The target is a PAS domain-containing protein from Kordiimonadales; the sequence shown may be only one domain of it.

Target sequence: MPKNLTFRPLDTSSLSVPRRRLWDLWHKHDGAPDLLDILAADKAFAAKCMIFSFEEGNLSASFVGANIKEREATASGLPKDFIEVYVESHRDFIRQMFARMAATPCGSVGFVERRVVSGQTPVRSRYLCLPIVEADKPVTRFVSVDNGVTYAKAADIPAEKALPTGFTRLTDVSLVRVP

Starting binder, a minibinder of 71 residues: SETREEILQKKADAKVTLKRKLKLAPKVVKDMADSGDGYTPKELGNTYDLLRTNLVERHQGFVKRQNKKLE

Here is the predicted structure of the unmutated complex.
């Protein structure tokens, strides 16, 4: 087990508006919100959301909010398997994280970092990801929301090898218990 | 453990929820069309199809799992 996958309490009173909105929506729908619930909430919130499946080590998106599309799109569009957006050396961590979130079940919080332009600071966004928990069904689907884009601090600019241009990584990931 | 009556009530409630959400789905897609966010007709159609498929498939799976409890 990687040491960096530990549980931390989620202080819901300190969550940013988008992450607080997702947390509340998730509870309102007993852990199983659907795409309609997200789209009916409001357009700014839905633009920051994603729904995806994790099965056999692959991430299949069924919904990608407009802000996430802008961040993750390449000249070739969005990948069919979203595991491919992640730095190759990071992909086993991503698979282990989702496998653990599905099995517990639990959520996660952390930062999404992407280098869009070679030699520049990565874009950075805080996220909340929650399992979609349906009665008597194994967890395979997740809903996530991103806070909005900020830039990494200049002192924290990763080397190109650690975060190549066109790739994404997750940092400061903590697991979040759900009721 | 759930009683037979509780299982049947959950199925009835799920049917009511499905009907309500199926009525709501076209309104949500219309709001997307009117939003000014530049959704194309293809994107709107795909979203509507995804909404309906998602609702029906989730409901069918739920009903199947409840029926198995009654065997």
């Amino acid at each position: 087990m990687p040491k960096n996958l530990t549980f931390r309490p989620l202080d819901t009173s300190s969550l940013s508006v988008p992450r607080r909105r997702l947390w509340d929506l998730w509870h309102k729908h007993d852990g199983a919100p659907d795409l309609l619930d997200i789209l009916a909430a409001d357009k700014a919130f839905a633009a920051k959301c994603m729904i995806f499946s994790f099965e056999e080590g692959n991430l299949s998106a069924s919904f990608v909010g407009a802000n996430i599309k802008e961040r993750e799109a390449t000249a070739s569009g969005l990948p069919k398997d979203f595991i491919e957006v992640y730095v190759e050396s990071h992909r086993d961590f991503i698979r282990q994280m989702f496998a653990r979130m599905a099995a517990t079940p639990c959520g996660s919080v952390g930062f999404v970092e992407r280098r869009v332009v070679s030699g520049q600071t990565p874009v950075r966004s805080r996220y909340l990801c929650l399992p979609i928990v349906e009665a008597d069904k194994p967890v395979t689907r997740f809903v996530s929301v991103d806070n909005g884009v900020t830039y990494a601090k200049a002192a924290d600019i990763p080397a190109e090898k650690a975060l190549p241009t066109g790739f994404t990584r997750l940092t400061d990931v903590s697991l979040v218990r759900v009721p | 453990s759930e009683t037979r009556e509780e299982i049947l009530q959950k199925k009835a409630d799920a049917k009511v929820t499905l009907k309500r959400k199926l009525k709501l789905a076209p309104k949500v897609v219309k709001d997307m069309a009117d939003s000014g966010d530049g959704y194309t007709p293809k994107e709107l159609g795909n979203t509507y199809d995804l909404l309906r498929t998602n609702l029906v498939e989730r409901h069918q799976g739920f009903v199947k799992r409840q029926n198995k409890k009654l065997e």

The structures and binding outcomes here are all computed from predicted interfaces; none has been measured.

The first candidate carries the substitution L24→Y, in the binder's first helix. It is expected to be a weaker binder than the starting design, which stays the running best. L24 rests against the target's L36, whereas Y24 has no lasting contact with the target. The loop residue Y39 of the binder gains a hydrogen bond to the backbone of the target's A66, but that doesn't rescue the prediction. Tyrosine's polar hydroxyl may suit a leucine neighbor less well than a purely hydrophobic side chain does.

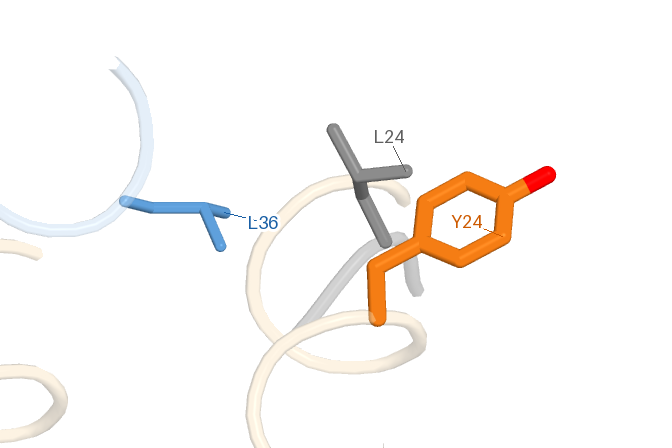
L24→Y in close-up, with the old binder side chain in gray, the new one in orange and the target's L36 in blue. Here and below, any dashes link polar atoms that lie close in one sampled model; the discussion ignores those that don't recur across predictions.

The second candidate tests R58→K, in the binder's second helix. Predicted affinity is essentially unchanged, so the running best keeps R58. The arginine forms salt bridges with the target's D34 and E134 and a hydrogen bond to the backbone of A32. In the model, K58 retains only the hydrogen bond. Both side chains are positively charged, which may be why the acidic surroundings accept either.

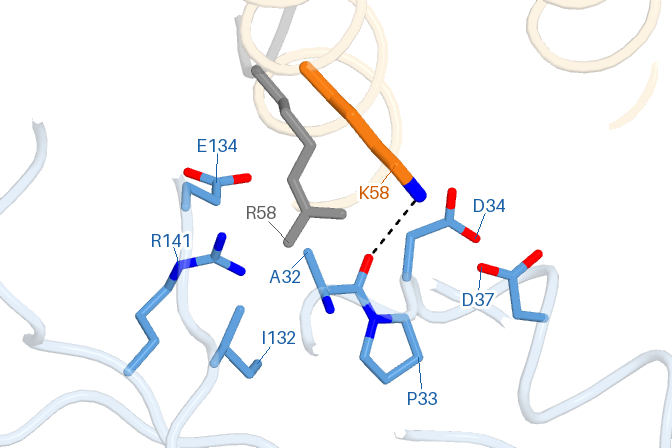
R58→K in close-up, with the target's A32, P33, D34, D37, I132, E134 and R141.

Next comes R65→N, further along the second helix. This substitution is predicted to impair binding, and R65 stays. R65 pairs with the target's E134 and lies against K137; N65 makes only slight contact with the target's A135 and D136. Asparagine is shorter and uncharged, so the likely cost is the lost attraction to an acidic residue.

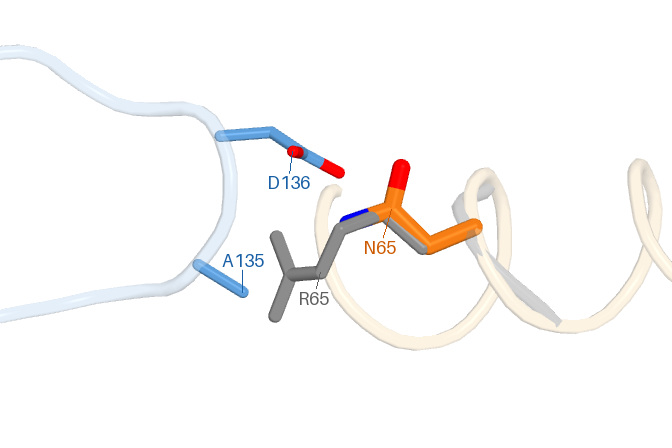
R65→N in close-up, with the old binder laid onto the new pose and the target's A135 and D136 shown.

The fourth candidate combines K21→V in the first helix with L51→W in the second. The predicted effect is strongly negative, and neither substitution is kept. K21 forms salt bridges with the target's D34 and D37, while L51 sits among L35, L36 and L39. The model finds no reliable placement for the variant, so its new contacts can't be read. Valine can't replace lysine's charge and tryptophan is much bulkier than leucine, but the pair was tested together and the harm can't be assigned to either.

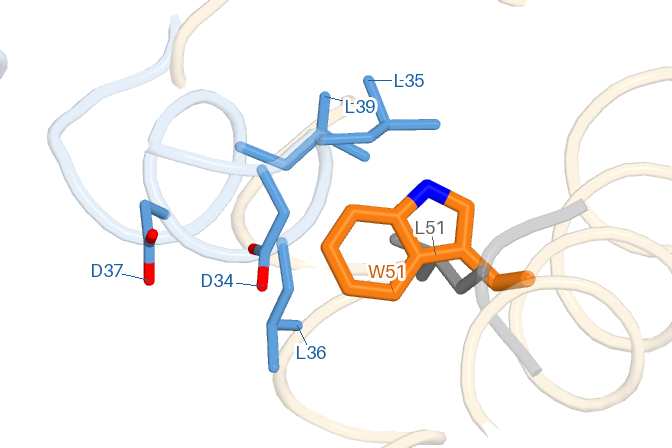
L51→W in close-up, with the variant laid onto the earlier design's pose and the target's D34, L35, L36, D37 and L39 shown.

L51→F then changes that second-helix position alone. It is expected to be a weaker binder, and L51 remains. Again the modelled pose is too uncertain to say what F51 touches. Phenylalanine is as hydrophobic a choice as leucine, so polarity is an unlikely culprit; its larger ring may simply fit poorly among the target's leucines.

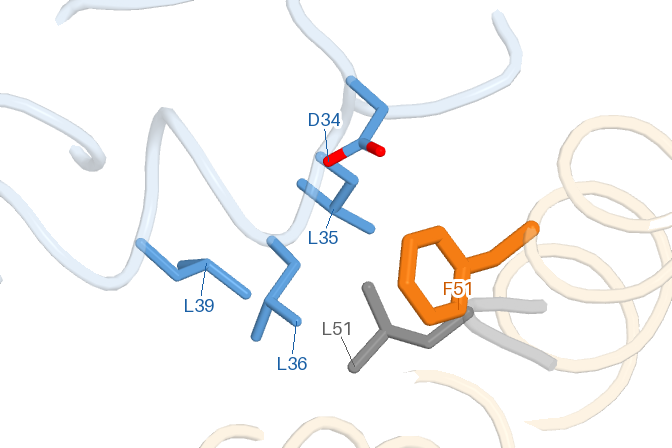
L51→F in close-up, with the target's D34, L35, L36 and L39.

The sixth candidate is V28→H, in the first helix. Predicted affinity decreases, so V28 is retained. The contacts hardly differ: valine and histidine both lie against the target's L36, L39 and A40. What changes is the chemistry, since histidine is more polar than valine and probably gains less from a hydrophobic surface.

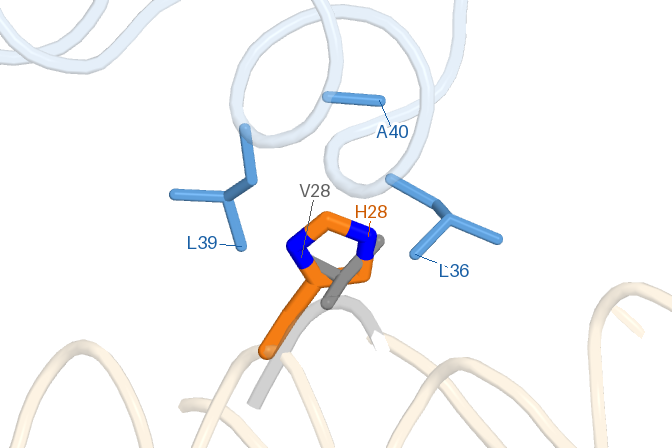
V28→H in close-up, with the target's L36, L39 and A40.

V16→A follows, early in the first helix. This one is predicted to improve binding, and it becomes the new running best. Neither V16 nor A16 has a steady contact with the target. Elsewhere, the binder's T47 gains a hydrogen bond to the backbone of the target's S62 and Y39 gains one to A66, while L24 loses its contact with L36. These shifts are mixed, and they don't clearly explain the gain.

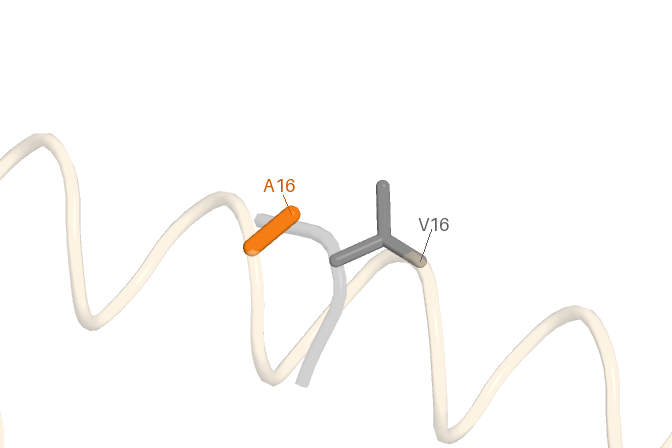
V16→A in close-up; no target residue lies close enough to be drawn.

With A16 in place, the next candidate returns to the second helix with R58→Y. It is predicted to bind far more weakly, and the running best keeps R58. Y58 still touches the target's A32 and E134, but the salt bridges to D34 and E134 are gone, as is the hydrogen bond to the backbone of A32. Unlike lysine at this position, tyrosine brings no positive charge, a plausible reason for the difference.

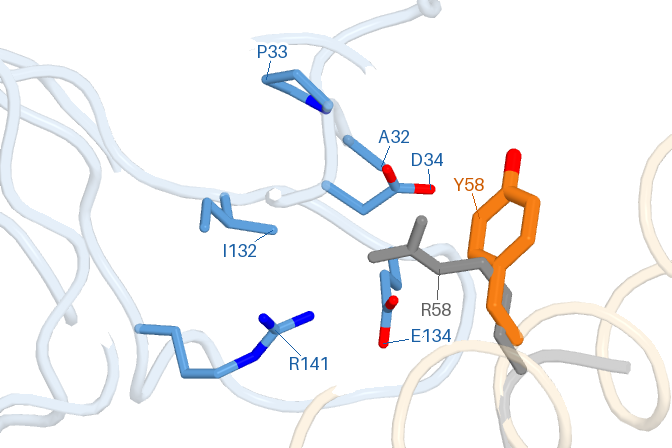
R58→Y in close-up, with the target's A32, P33, D34, I132, E134 and R141.

G61→R lies one turn further along the same helix. The predicted effect is positive, and R61 joins A16 in the running best. G61 has no steady contact with the target, while R61 forms a salt bridge with the target's E134 and rests against K137. The added positive charge beside an acidic residue probably helps.

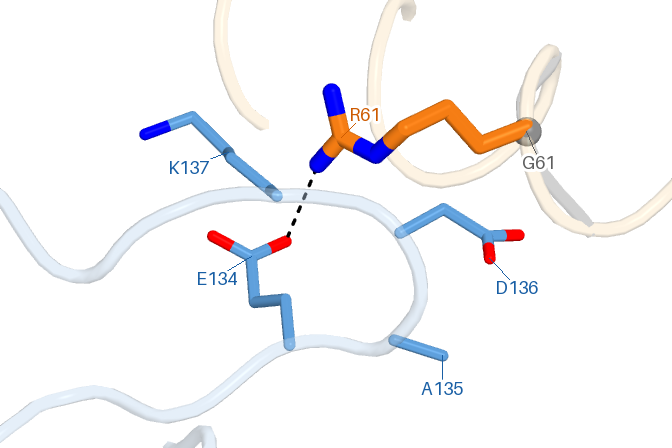
G61→R in close-up, with the target's E134, A135, D136 and K137.

The tenth candidate makes the substitution N54→D, also in the second helix. It is predicted to impair binding, so N54 stays. N54 lies against the target's R141. D54 forms a salt bridge with that arginine, but also places a negative charge near the target's E134, and the binder's R58 loses its salt bridge with D34. The unfavorable charge near E134 may outweigh the new pairing.

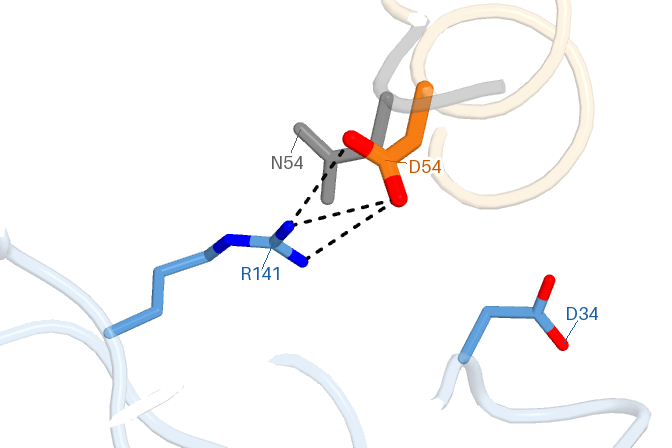
N54→D in close-up, with the target's D34 and R141.

G38→D is in the loop between the helices. Predicted affinity decreases sharply, and G38 is kept. The backbone at position 38 hydrogen-bonds to the target's K69 both before and after. An acidic side chain near a lysine might be expected to help, so the contacts leave this large loss unexplained.

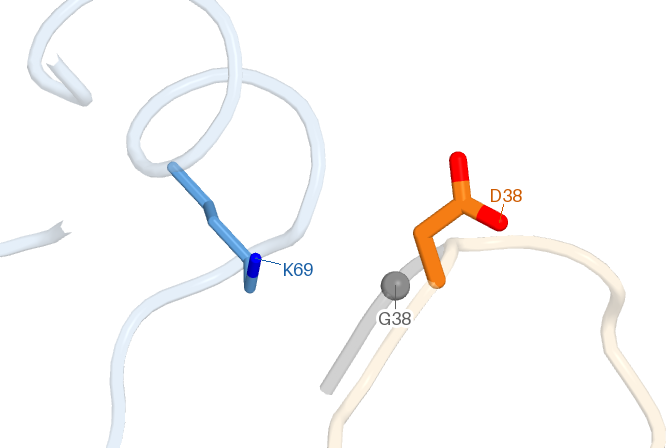
G38→D in close-up, with the target's K69.

The next candidate changes two neighbors in that loop, G38→Y and Y39→T. It is expected to be a much weaker binder, and both original residues remain. Y39 hydrogen-bonds to the backbones of the target's V64 and A66 and lies against K69; T39 has no steady contact. Y38 only grazes S62, F63, V64 and K69. Threonine is smaller and lacks an aromatic ring, which may matter, but the two effects can't be separated.

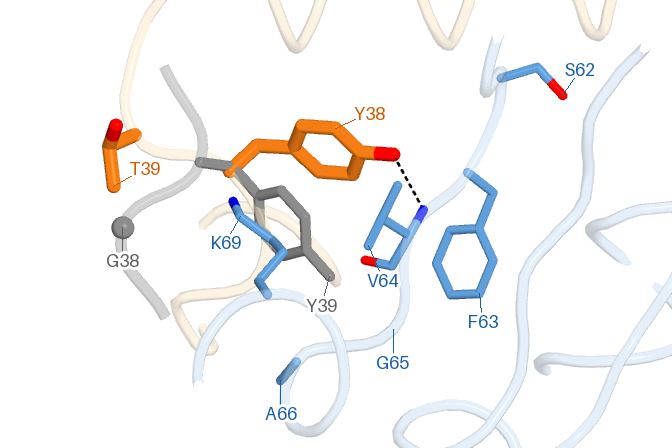
G38→Y and Y39→T in close-up, with the target's S62, F63, V64, G65, A66 and K69.

E43→D and L55→A are then made together in the second helix. The pair is predicted to impair binding severely, so E43 and L55 stay. D43 preserves the salt bridge that E43 makes with the target's K69, whereas A55 loses the light contact of L55 with D34 and L36. The binder's K21 also loses its salt bridge with D37. Both new side chains are shorter, but the result doesn't show which one does the damage.

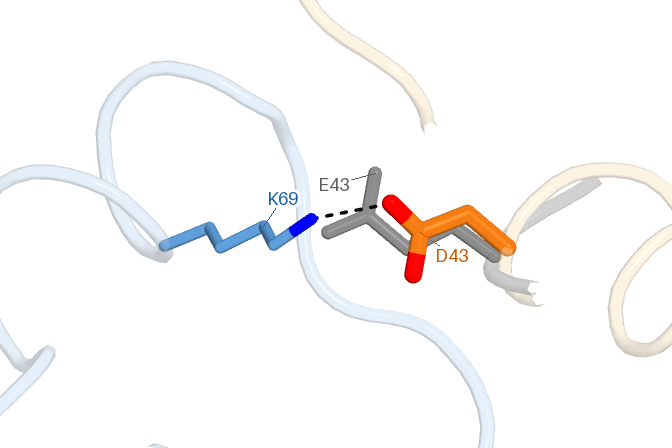
E43→D in close-up, with the old binder laid onto the new pose and the target's K69 shown.

Another pair joins K21→M in the first helix to Y39→W in the loop. The predicted effect is strongly negative, and neither enters the running best. K21 pairs with the target's D34 and D37, and Y39 hydrogen-bonds to the backbones of V64 and A66. With no trustworthy pose for the variant, the replacement contacts are unknown. Methionine does remove a positive charge facing two acids, though Y39→W may contribute as much.

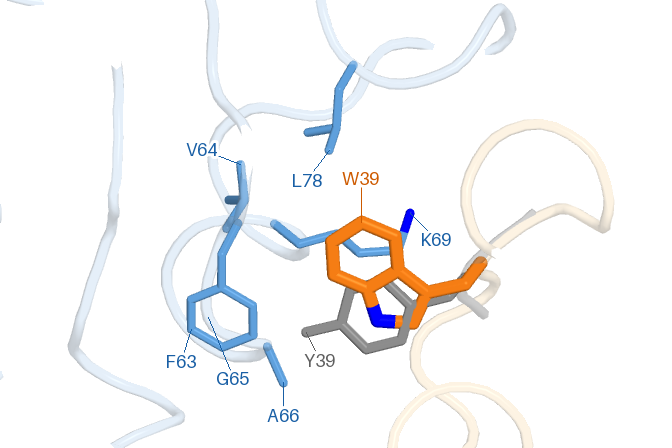
Y39→W in close-up, with the variant laid onto the earlier design's pose and the target's F63, V64, G65, A66, K69 and L78 shown.

The fifteenth candidate pairs A25→L with V28→F, both in the first helix. It is predicted to improve binding and becomes the running best. L25 gives up the slight contact A25 had with the target's L36, while F28 touches L36, L39 and also A40. The binder's L50 gains contacts with L35, I51 and R141. A larger hydrophobic side chain at position 28 plausibly suits this surface, but the pair was never split, so neither substitution can claim the gain.

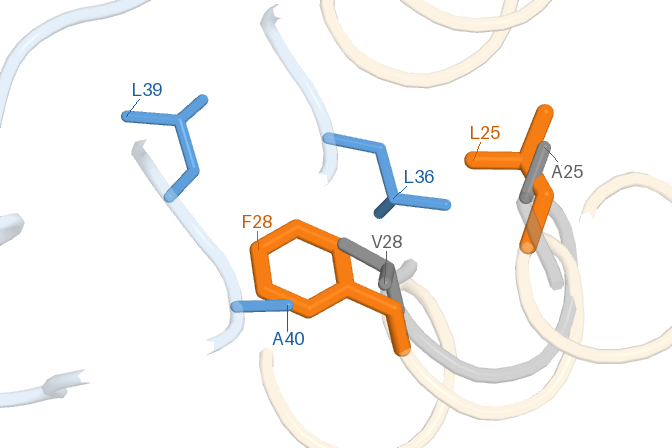
A25→L and V28→F in close-up, with the target's L36, L39 and A40.

The overall best therefore carries V16→A, G61→R, A25→L and V28→F, and its predicted affinity is far higher than that of the starting design.

Overall best binder: SETREEILQKKADAKATLKRKLKLLPKFVKDMADSGDGYTPKELGNTYDLLRTNLVERHQRFVKRQNKKLE

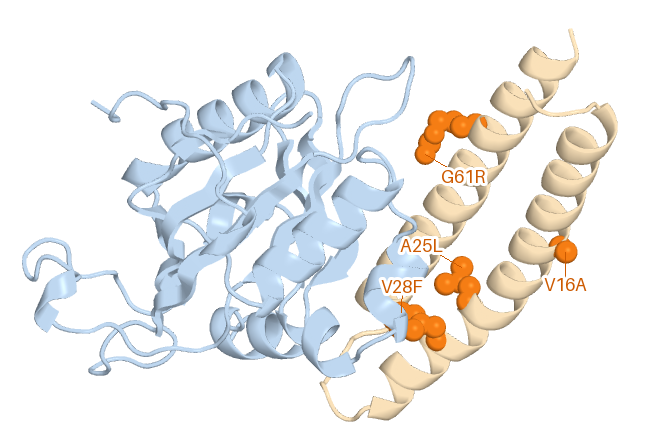
The whole complex, with the target in pale blue, the binder in pale orange and the side chains that differ from the start as orange spheres.

The predictions favor a binder that matches two kinds of surface on this target. Around the target's L35, L36, L39 and A40, they favor hydrophobic side chains: leucine at 51, where phenylalanine alone does worse, and phenylalanine at 28, with the caution that it arrived alongside L25. Histidine at 28 and tyrosine at 24 are both predicted to weaken binding.

Near the target's acidic D34, D37 and E134, positive charge is favored. Position 58 accepts arginine or lysine but not tyrosine, and arginine at 61 is predicted to help. K21 pairs with D34 and D37, though it was replaced only in combinations. Avoid adding negative charge at 54, where N54 in the best design hydrogen-bonds to the backbones of the target's P33 and L35.

In the loop, keep G38, since aspartate there is predicted to be costly. Y39 and E43, which contact the target's K69, also look worth keeping, but their substitutions were tested only in pairs. Finally, V16→A is a reminder that a position without target contact can still shift the prediction, for reasons the contacts don't reveal.